Nanobody mutations at a histidine-containing surface of a nucleoside 2-deoxyribosyltransferase

A histidine projects from a helix of the target, nucleoside 2-deoxyribosyltransferase from Burkholderiaceae, with charged and nonpolar side chains around it and surface loops nearby. A nanobody directed at this site was mutated in successive designs. Every structure and binding outcome described here was predicted by computation, and none was measured.

The target sequence, possibly a single domain, was: MKLYLAGPMTGLSKLNLRAFHEEAARLRAMGYEIANPVEFNVDRNAGWQACMRVDIPELVKCDGVRMLGDWESSPDATLERHIAMKLGMKVEYARQMMV

The starting nanobody was: EVQLVESGGGLVQPGGSLRLSCAASGRTDNVDFMAWFRQAPGQEREFVAGIFVSDGRTLYADSVRGRFTNSRDNSKNTLYLQMNSLRAEDTAVYYCAAFGEVYSSSRGYYTVKIYWGQGTLVTVSS

Backbone model:
């Protein structure tokens, strides 16, 4: 099973890129194949559309998406979640809500 | 700017060992994570092993866990990959990568920057 990690990779303040690396390692140790976008060979300074043109093809190759804890703050991650839902992909969340 | 130079690749028989080195130079103060990736012909580049600069915690791909050891010498700014019990499927070009966070003045926000080495070839064959 292949999962795409979705979360903020840009922002007005310092990013939590460690969360991407740690979650990828955790899931890989459980036997998942992981598409981790912080590992993609793309110039993230080339612009939002150029980055999404790389990210979306990799997303749609996956069986599901794993949403990182602060995904709501990311327009990219929100879009990726929407695409996954419309394609019937599995959608998982790293952060569970208290109920 | 970060420059990475890999060395230590070569031809080795199955079951053998190699030690890869990655010398980092330049401005490394924004680098939080260093890693090895590999790419075999016709395959996507895949994560092998990584290490966090701040606390030395290591991460491994499942396919190499227990056989490869990632380590870093802070005083020499050098990342190492000790590869033991090598198999034919380990044949690939191995790349060193440094993961930084950079402020884009043209965009007005922080983003990821990956610095890549040129790669070193590892061939595992009888």
């Amino acid at each position: 099973m292949k999962l795409y990690l979705a979360g903020p990779m840009t922002g007005l303040s310092k990013l939590n890129l460690r969360a991407f690396h740690e979650e990828a390692a955790r899931l890989r140790a459980m036997g998942y194949e992981i598409a981790n976008p912080v590992e993609f060979n793309v110039d993230r300074n080339a612009g939002w559309q150029a980055c999404m043109r790389v990210d979306i093809p990799e997303l749609v190759k996956c069986d599901g998406v794993r949403m990182l804890g602060d995904w709501e703050s990311s327009p990219d991650a929100t879009l990726e979640r929407h695409i996954a839902m419309k394609l019937g992909m599995k959608v998982e969340y790293a952060r569970q809500m208290m109920v | 700017e970060v420059q990475l130079v890999e060395s230590g690749g070569g031809l080795v028989q199955p079951g053998g060992s190699l030690r890869l080195s990655c010398a980092a130079s330049g401005r490394t103060d924004n680098v939080d994570f260093m890693a090895w990736f590999r790419q075999a012909p016709g395959q996507e580049r895949e994560f092998v092993a990584g290490i966090f600069v701040s606390d030395g915690r290591t991460l491994y791909a499942d396919s190499v866990r227990g056989r490869f050891t990632n380590s870093r010498d802070n005083s020499k700014n050098t990342l190492y990959l000790q590869m033991n019990s090598l198999r034919a499927e380990d044949t690939a070009v191995y790349y060193c990568a440094a993961f930084g966070e950079v402020y884009s003045s043209s965009r007005g926000y922080y983003t990821v920057k990956i610095y890549w080495g040129q790669g070193t070839l590892v061939t595992v064959s009888s």

Numbering is sequential along each chain and follows no antibody scheme. Mutated residues belong to the nanobody, and the residues they contact belong to the target. Each design was made from and compared with the reference, the best design up to that point.

The first design combined Phe33 to Gly in CDR1 with Phe99 to Trp and Tyr110 to Phe in CDR3. Both phenylalanines had touched His21, Phe99 also met Glu39, and Tyr110 lay along the target loop from Gly11 to Lys14. Predicted binding was weaker, and the nanobody could not be placed reliably. Losing the ring at position 33 may have mattered, but the mutations were not separated.

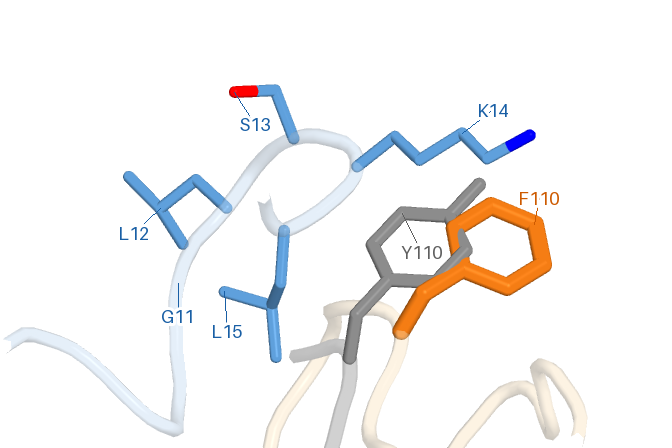
Tyr110 to Phe, overlaid on the reference pose beside target Gly11 to Leu15, with the old side chain gray, the new one orange and target residues blue. Only one of the repeated predictions is pictured each time, with dashes for its possible hydrogen bonds; only those that persist from model to model count as bonds in the text.

Glu101 to Leu replaced a CDR3 residue that rested against Lys14 and Leu15 and hydrogen-bonded to the Leu15 backbone. Predicted affinity decreased, and no dependable pose emerged. A leucine side chain cannot form that bond, which probably explained the loss.

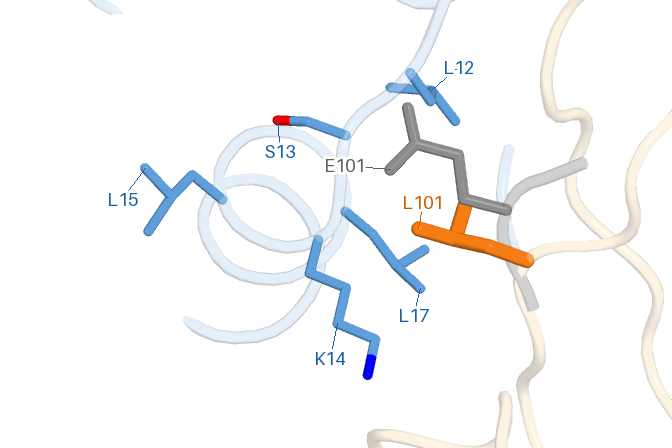
Glu101 to Leu near target Lys14, Leu15 and Leu17.

Phe33 to Thr was paired with Arg57 to Leu in CDR2. Phe33 had contacted His21, while Arg57 formed a salt bridge with Glu22 close to the like-charged Arg18. Binding was predicted to be weaker, with an uncertain pose. Removal of the ring, the salt bridge or both could have been responsible.

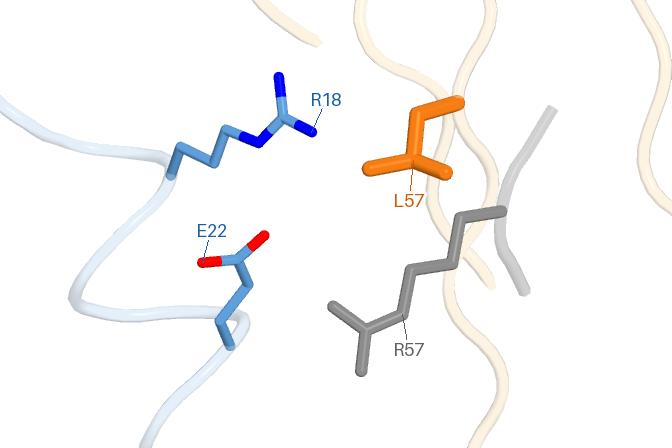
Arg57 to Leu beside target Arg18 and Glu22.

Ser54 to Trp in CDR2 and Arg107 to Thr in CDR3 altered residues that hydrogen-bonded to Arg18 and the Ala46 backbone, respectively. The pair lowered predicted affinity and left the binding position unresolved. Tryptophan may have been too bulky beside Arg18, although it was not tested alone.

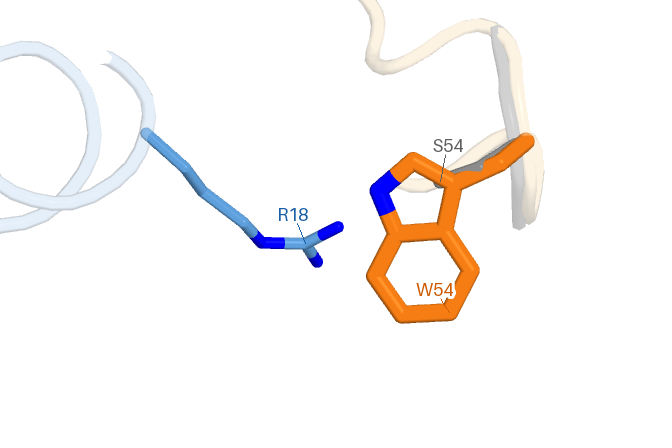
Ser54 to Trp, overlaid on the reference pose beside target Arg18.

Another design joined Arg107 to Leu with Val112 to Ile, both in CDR3. Arg107 had bonded to the Ala46 backbone, and Val112 had touched Leu17. Predicted affinity increased, and this design became the reference. Leu107 lay against Asn45 and Gly47, while Ile112 reached Met9 and Val38 as well as Leu17. Broader nonpolar packing probably outweighed the lost hydrogen bond, though each mutation's share was unknown.

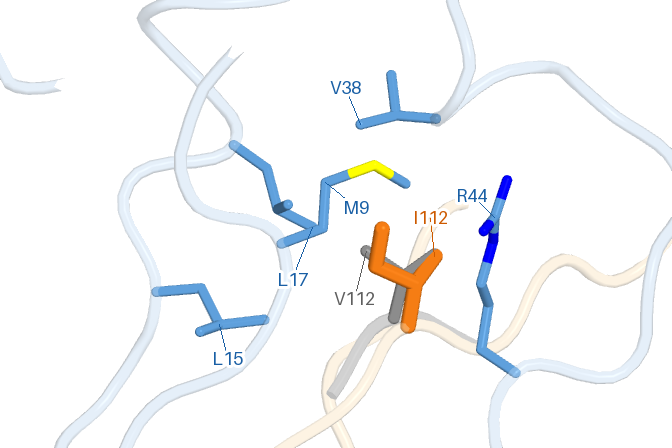
Val112 to Ile among target Met9, Leu15, Leu17, Val38 and Arg44.

Glu101 to Gln, Ser106 to Arg and Ile114 to Leu were introduced together in CDR3. Glu101 had engaged Lys14 and Leu15, Ser106 had no consistent partner, and Ile114 touched Glu39. Predicted binding was much stronger, and all three were carried into the new reference. Gln101 and Leu114 preserved the earlier contacts, and Arg106 added a hydrogen bond to the Asn45 backbone. That bond and the removal of a negative charge may both have contributed.

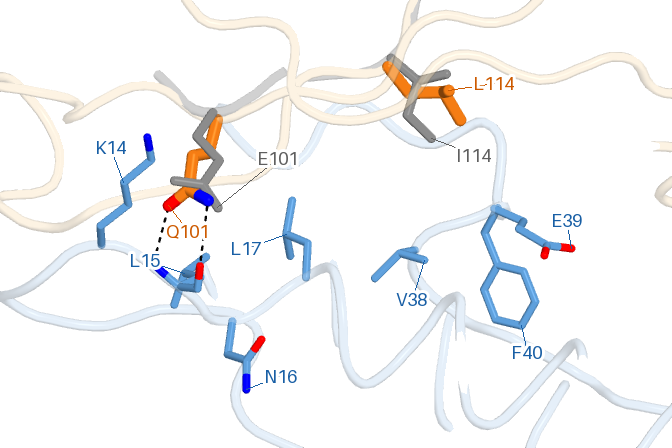
Glu101 to Gln and Ile114 to Leu, with target residues including Lys14, Leu15 and Glu39.

Phe99 to Trp was then combined with the reversal Gln101 to Glu. Phe99 had contacted His21, Val38 and Glu39, and Gln101 had touched Lys14 and Leu15 and bonded to the Leu15 backbone. Predicted affinity decreased. Trp99 gained contact with Leu17 and a bond to the Val38 backbone, but Glu101 retained only its packing against Leu15. The nanobody's Tyr109 also lost Gly11, and its Tyr110 lost Ser13 and Lys14, suggesting a looser hold on that loop.

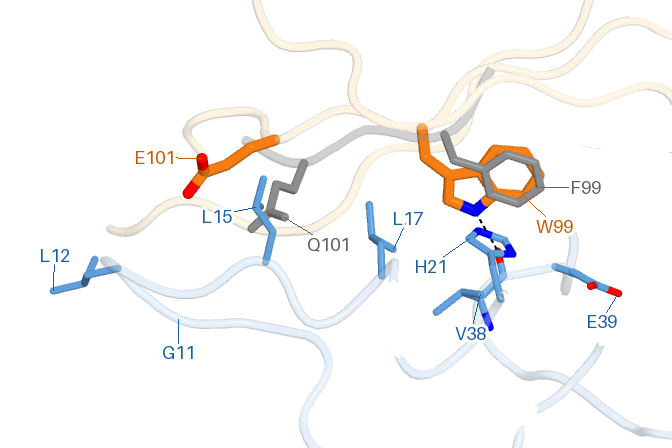
Phe99 to Trp and Gln101 to Glu, with target residues including Leu15, His21, Val38 and Glu39.

Asp32 to Tyr changed a CDR1 residue that only grazed Lys14 and Leu17. Predicted binding was stronger, and the design replaced the reference. Tyr32 packed against Leu17 and His21 and hydrogen-bonded to the histidine. Its ring probably covered surface that the short aspartate had left unused.

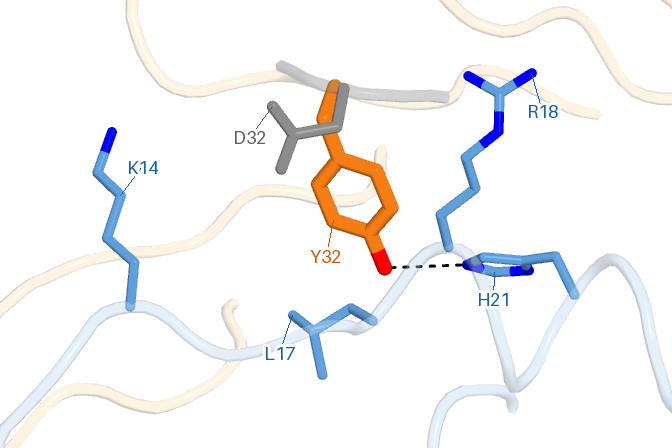
Asp32 to Tyr beside target Lys14, Leu17, Arg18 and His21.

Thr111 to Asp placed a negative charge where CDR3 had rested against Arg44. Predicted affinity fell sharply, and no reliable complex was obtained. Although a salt bridge might have been expected, the position may have been too enclosed for a carboxylate, or too near the target's Asp43.

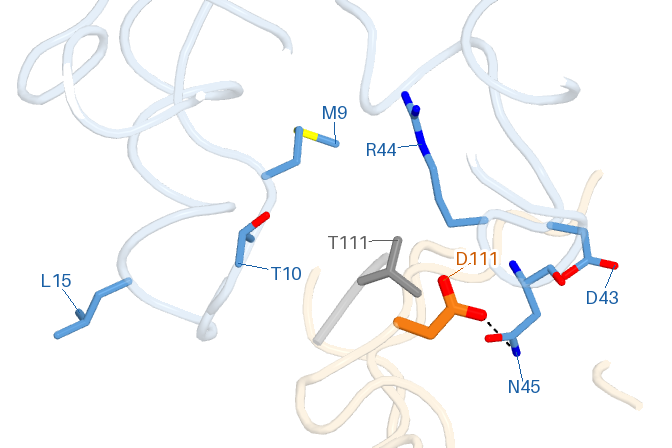
Thr111 to Asp near target Met9, Leu15, Asp43 and Arg44.

Ser54 to Asp altered a residue that by then made only marginal contact with Arg18. Predicted affinity was essentially unchanged, so the reference stood. Asp54 formed a salt bridge with Arg18, perhaps adding little because the nanobody's Asp55 already paired with that arginine.

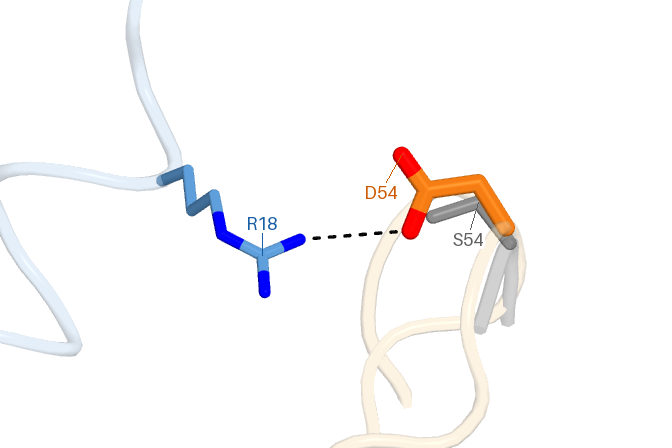
Ser54 to Asp beside target Arg18.

Phe52 to Met and Leu59 to Val in CDR2 were combined with Tyr110 to Asn. Phe52 had covered Arg18, His21 and Glu22, Leu59 touched His21 and Ala25, and Tyr110 spanned Gly11 to Leu15. The design had much weaker predicted binding and no trustworthy pose. All three mutations reduced packing surface, a likely cause that could not be assigned to any one.

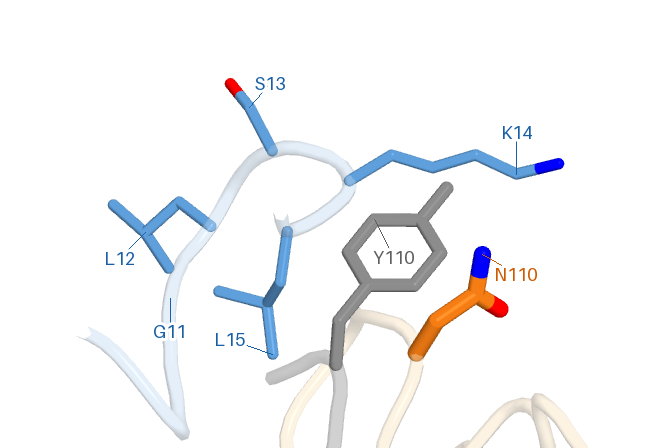
Tyr110 to Asn, overlaid on the reference pose beside target Gly11 to Leu15.

Val31 to Ile in CDR1 accompanied Phe99 to Trp and Tyr109 to Arg. Val31 had no regular contact, Phe99 touched His21 and Glu39, and Tyr109 met Thr10 and Gly11 and bonded to the Trp48 backbone. Predicted binding stayed about the same, and the mutations were not kept. Ile31 found no partner, Trp99 exchanged its Glu39 contact for a bond to the Val38 backbone, and Arg109 kept the packing but lost the bond. Gains and losses may have cancelled.

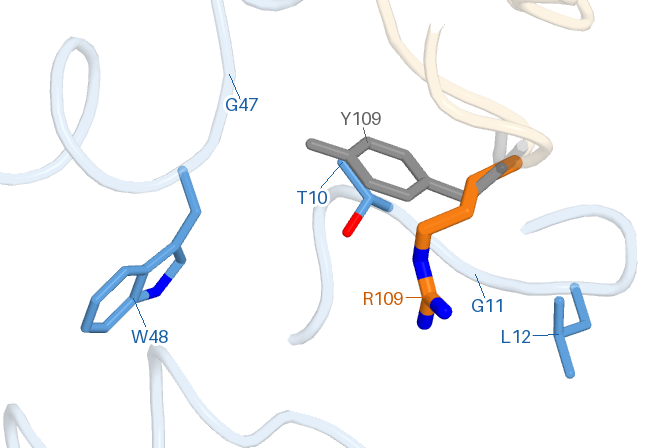
Tyr109 to Arg near target Thr10, Gly11 and Trp48.

Tyr32 to Arg replaced the ring that contacted Leu17 and hydrogen-bonded to His21. A large decrease in predicted affinity followed, and the pose became uncertain. Arginine probably fitted this patch poorly while bringing positive charge close to the target's Arg18.

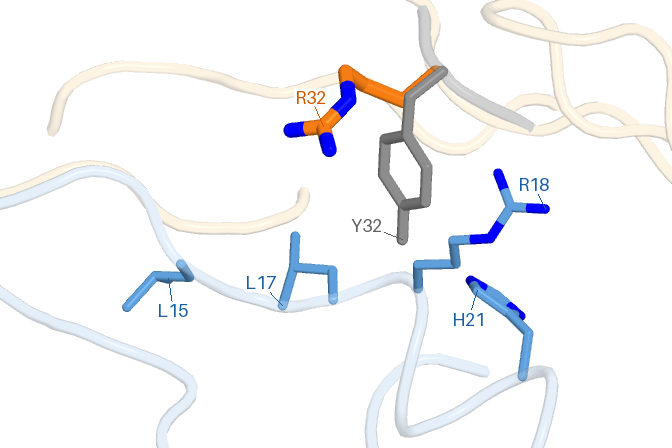
Tyr32 to Arg, overlaid on the reference pose beside target Leu15, Leu17, Arg18 and His21.

Phe99 to Trp was tested alone, enlarging the ring against His21 and Glu39. Predicted affinity held steady, and the reference was retained. Trp99 added packing and a backbone hydrogen bond at Val38, possibly offset by the nanobody's Tyr110 losing contact with Leu15. This tolerance suggested that Gln101 to Glu had caused the earlier paired design's decrease, although that reference lacked Tyr32.

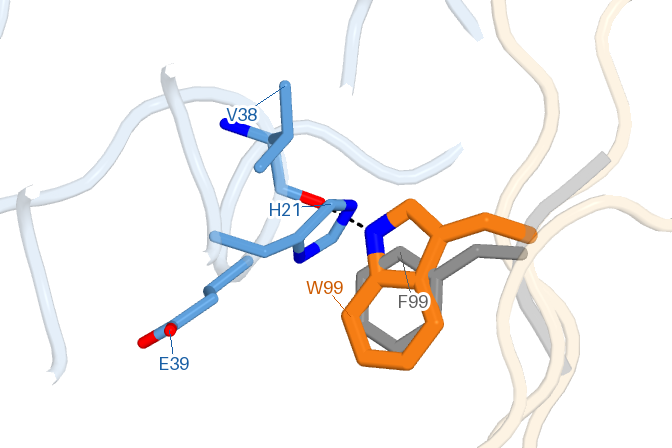
Phe99 to Trp beside target His21, Val38 and Glu39.

Phe52 to Leu was paired with Gly108 to Leu in CDR3. Phe52 had lain across Arg18, His21 and Glu22, whereas Gly108 only brushed Leu12. Predicted binding was much weaker, without a well-defined complex. Either the lost ring or a bulky side chain in place of the flexible glycine could have accounted for this.

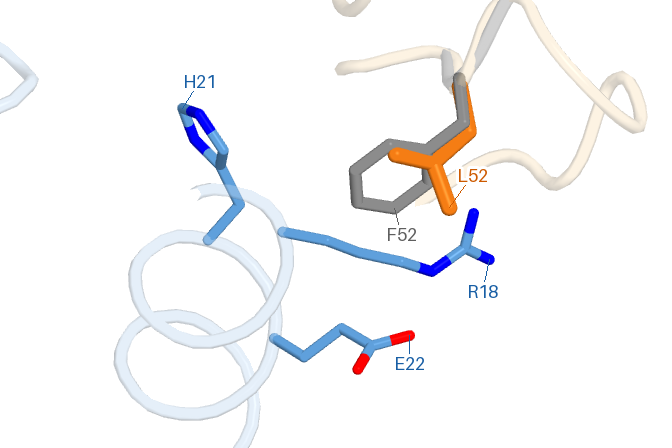
Phe52 to Leu, overlaid on the reference pose beside target Arg18, His21 and Glu22.

Ser54 to Asp, Phe99 to Trp and Tyr109 to Arg were combined. The original residues had faced Arg18, the His21 and Glu39 pair, and Thr10, Gly11 and Trp48, respectively. There was no appreciable change in predicted affinity, and the reference remained. The Arg18 salt bridge and Val38 bond reappeared, while Arg109 touched Gly11 and Leu12 without bonding to Trp48. The nanobody's Leu107 lost Gly47 and its Tyr110 lost Leu15, which may have balanced the additions.

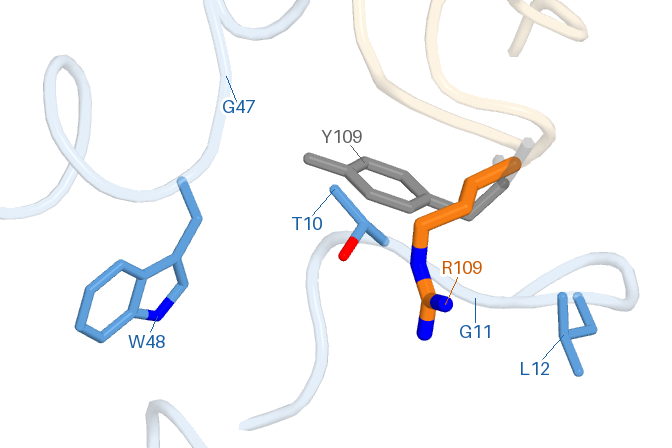
Tyr109 to Arg near target Gly11, Leu12 and Trp48.

Phe52 to Leu was examined by itself, changing the side chain over Arg18, His21 and Glu22. Predicted affinity decreased greatly, and the nanobody's position could not be established. This mutation was therefore sufficient for a large loss, probably because leucine lacked the broad, flat face needed to cover these helix residues.

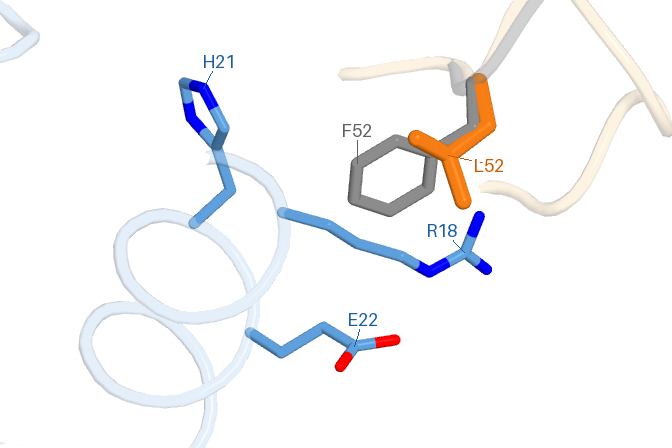
Phe52 to Leu, superimposed on the reference pose with target Arg18, His21 and Glu22.

Tyr32 to Val was combined with Tyr109 to Asn. Tyr32 had engaged Leu17 and His21, and Tyr109 had contacted Thr10, Gly11 and the Trp48 backbone. Much weaker binding was predicted, with no reliable pose. The apparent tolerance of arginine at position 109 made Tyr32 to Val the likelier cause, but a cost from asparagine was not excluded.

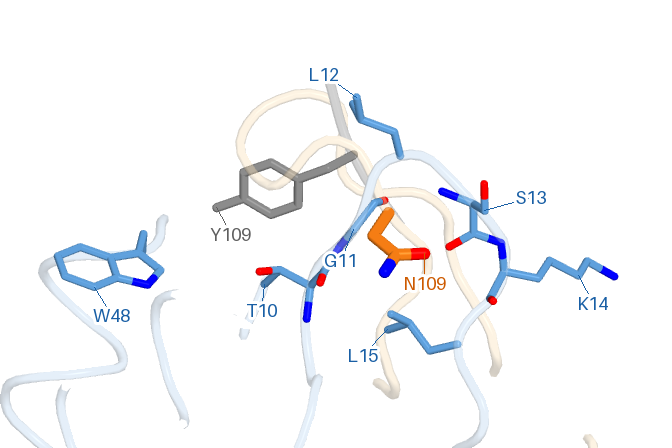
Tyr109 to Asn, overlaid on the reference pose beside target Thr10 to Leu15 and Trp48.

The best design overall carried Asp32 to Tyr, Glu101 to Gln, Ser106 to Arg, Arg107 to Leu, Val112 to Ile and Ile114 to Leu. Its predicted binding was much stronger than that of the starting nanobody, and its interface was modelled with moderate confidence.

Its sequence was: EVQLVESGGGLVQPGGSLRLSCAASGRTDNVYFMAWFRQAPGQEREFVAGIFVSDGRTLYADSVRGRFTNSRDNSKNTLYLQMNSLRAEDTAVYYCAAFGQVYSSRLGYYTIKLYWGQGTLVTVSS

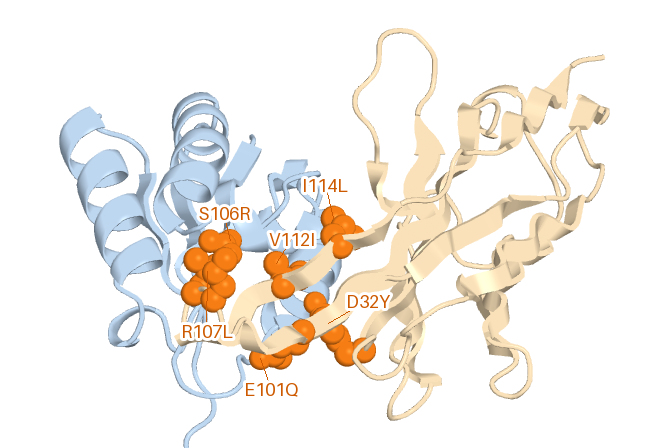
The final complex, with the target pale blue, the nanobody pale orange and side chains that differ from the start as orange spheres.

The predictions favored aromatic side chains around the target's His21, most clearly the nanobody's Tyr32 and Phe52. Phe33 and Leu59 also packed there but were never mutated alone, and position 99 accepted either Phe or Trp. Along the target loop from Gly11 to Leu15, the favored arrangement was a polar residue at nanobody position 101, probably best as neutral Gln, with the broad contact of Tyr110. Ile112 against the target's Leu17 and Val38, Arg106 and Leu107 near its Asn45, and Leu114 against its Glu39 were supported only in combinations.

The predictions argued against Arg at nanobody position 32, Leu at 52 or 101, and Asp at 111, and an extra salt bridge to the target's Arg18 brought no evident benefit. Overall, they favored close ring and nonpolar packing, with hydrogen bonds to the target's loop backbones, over added charge pairs.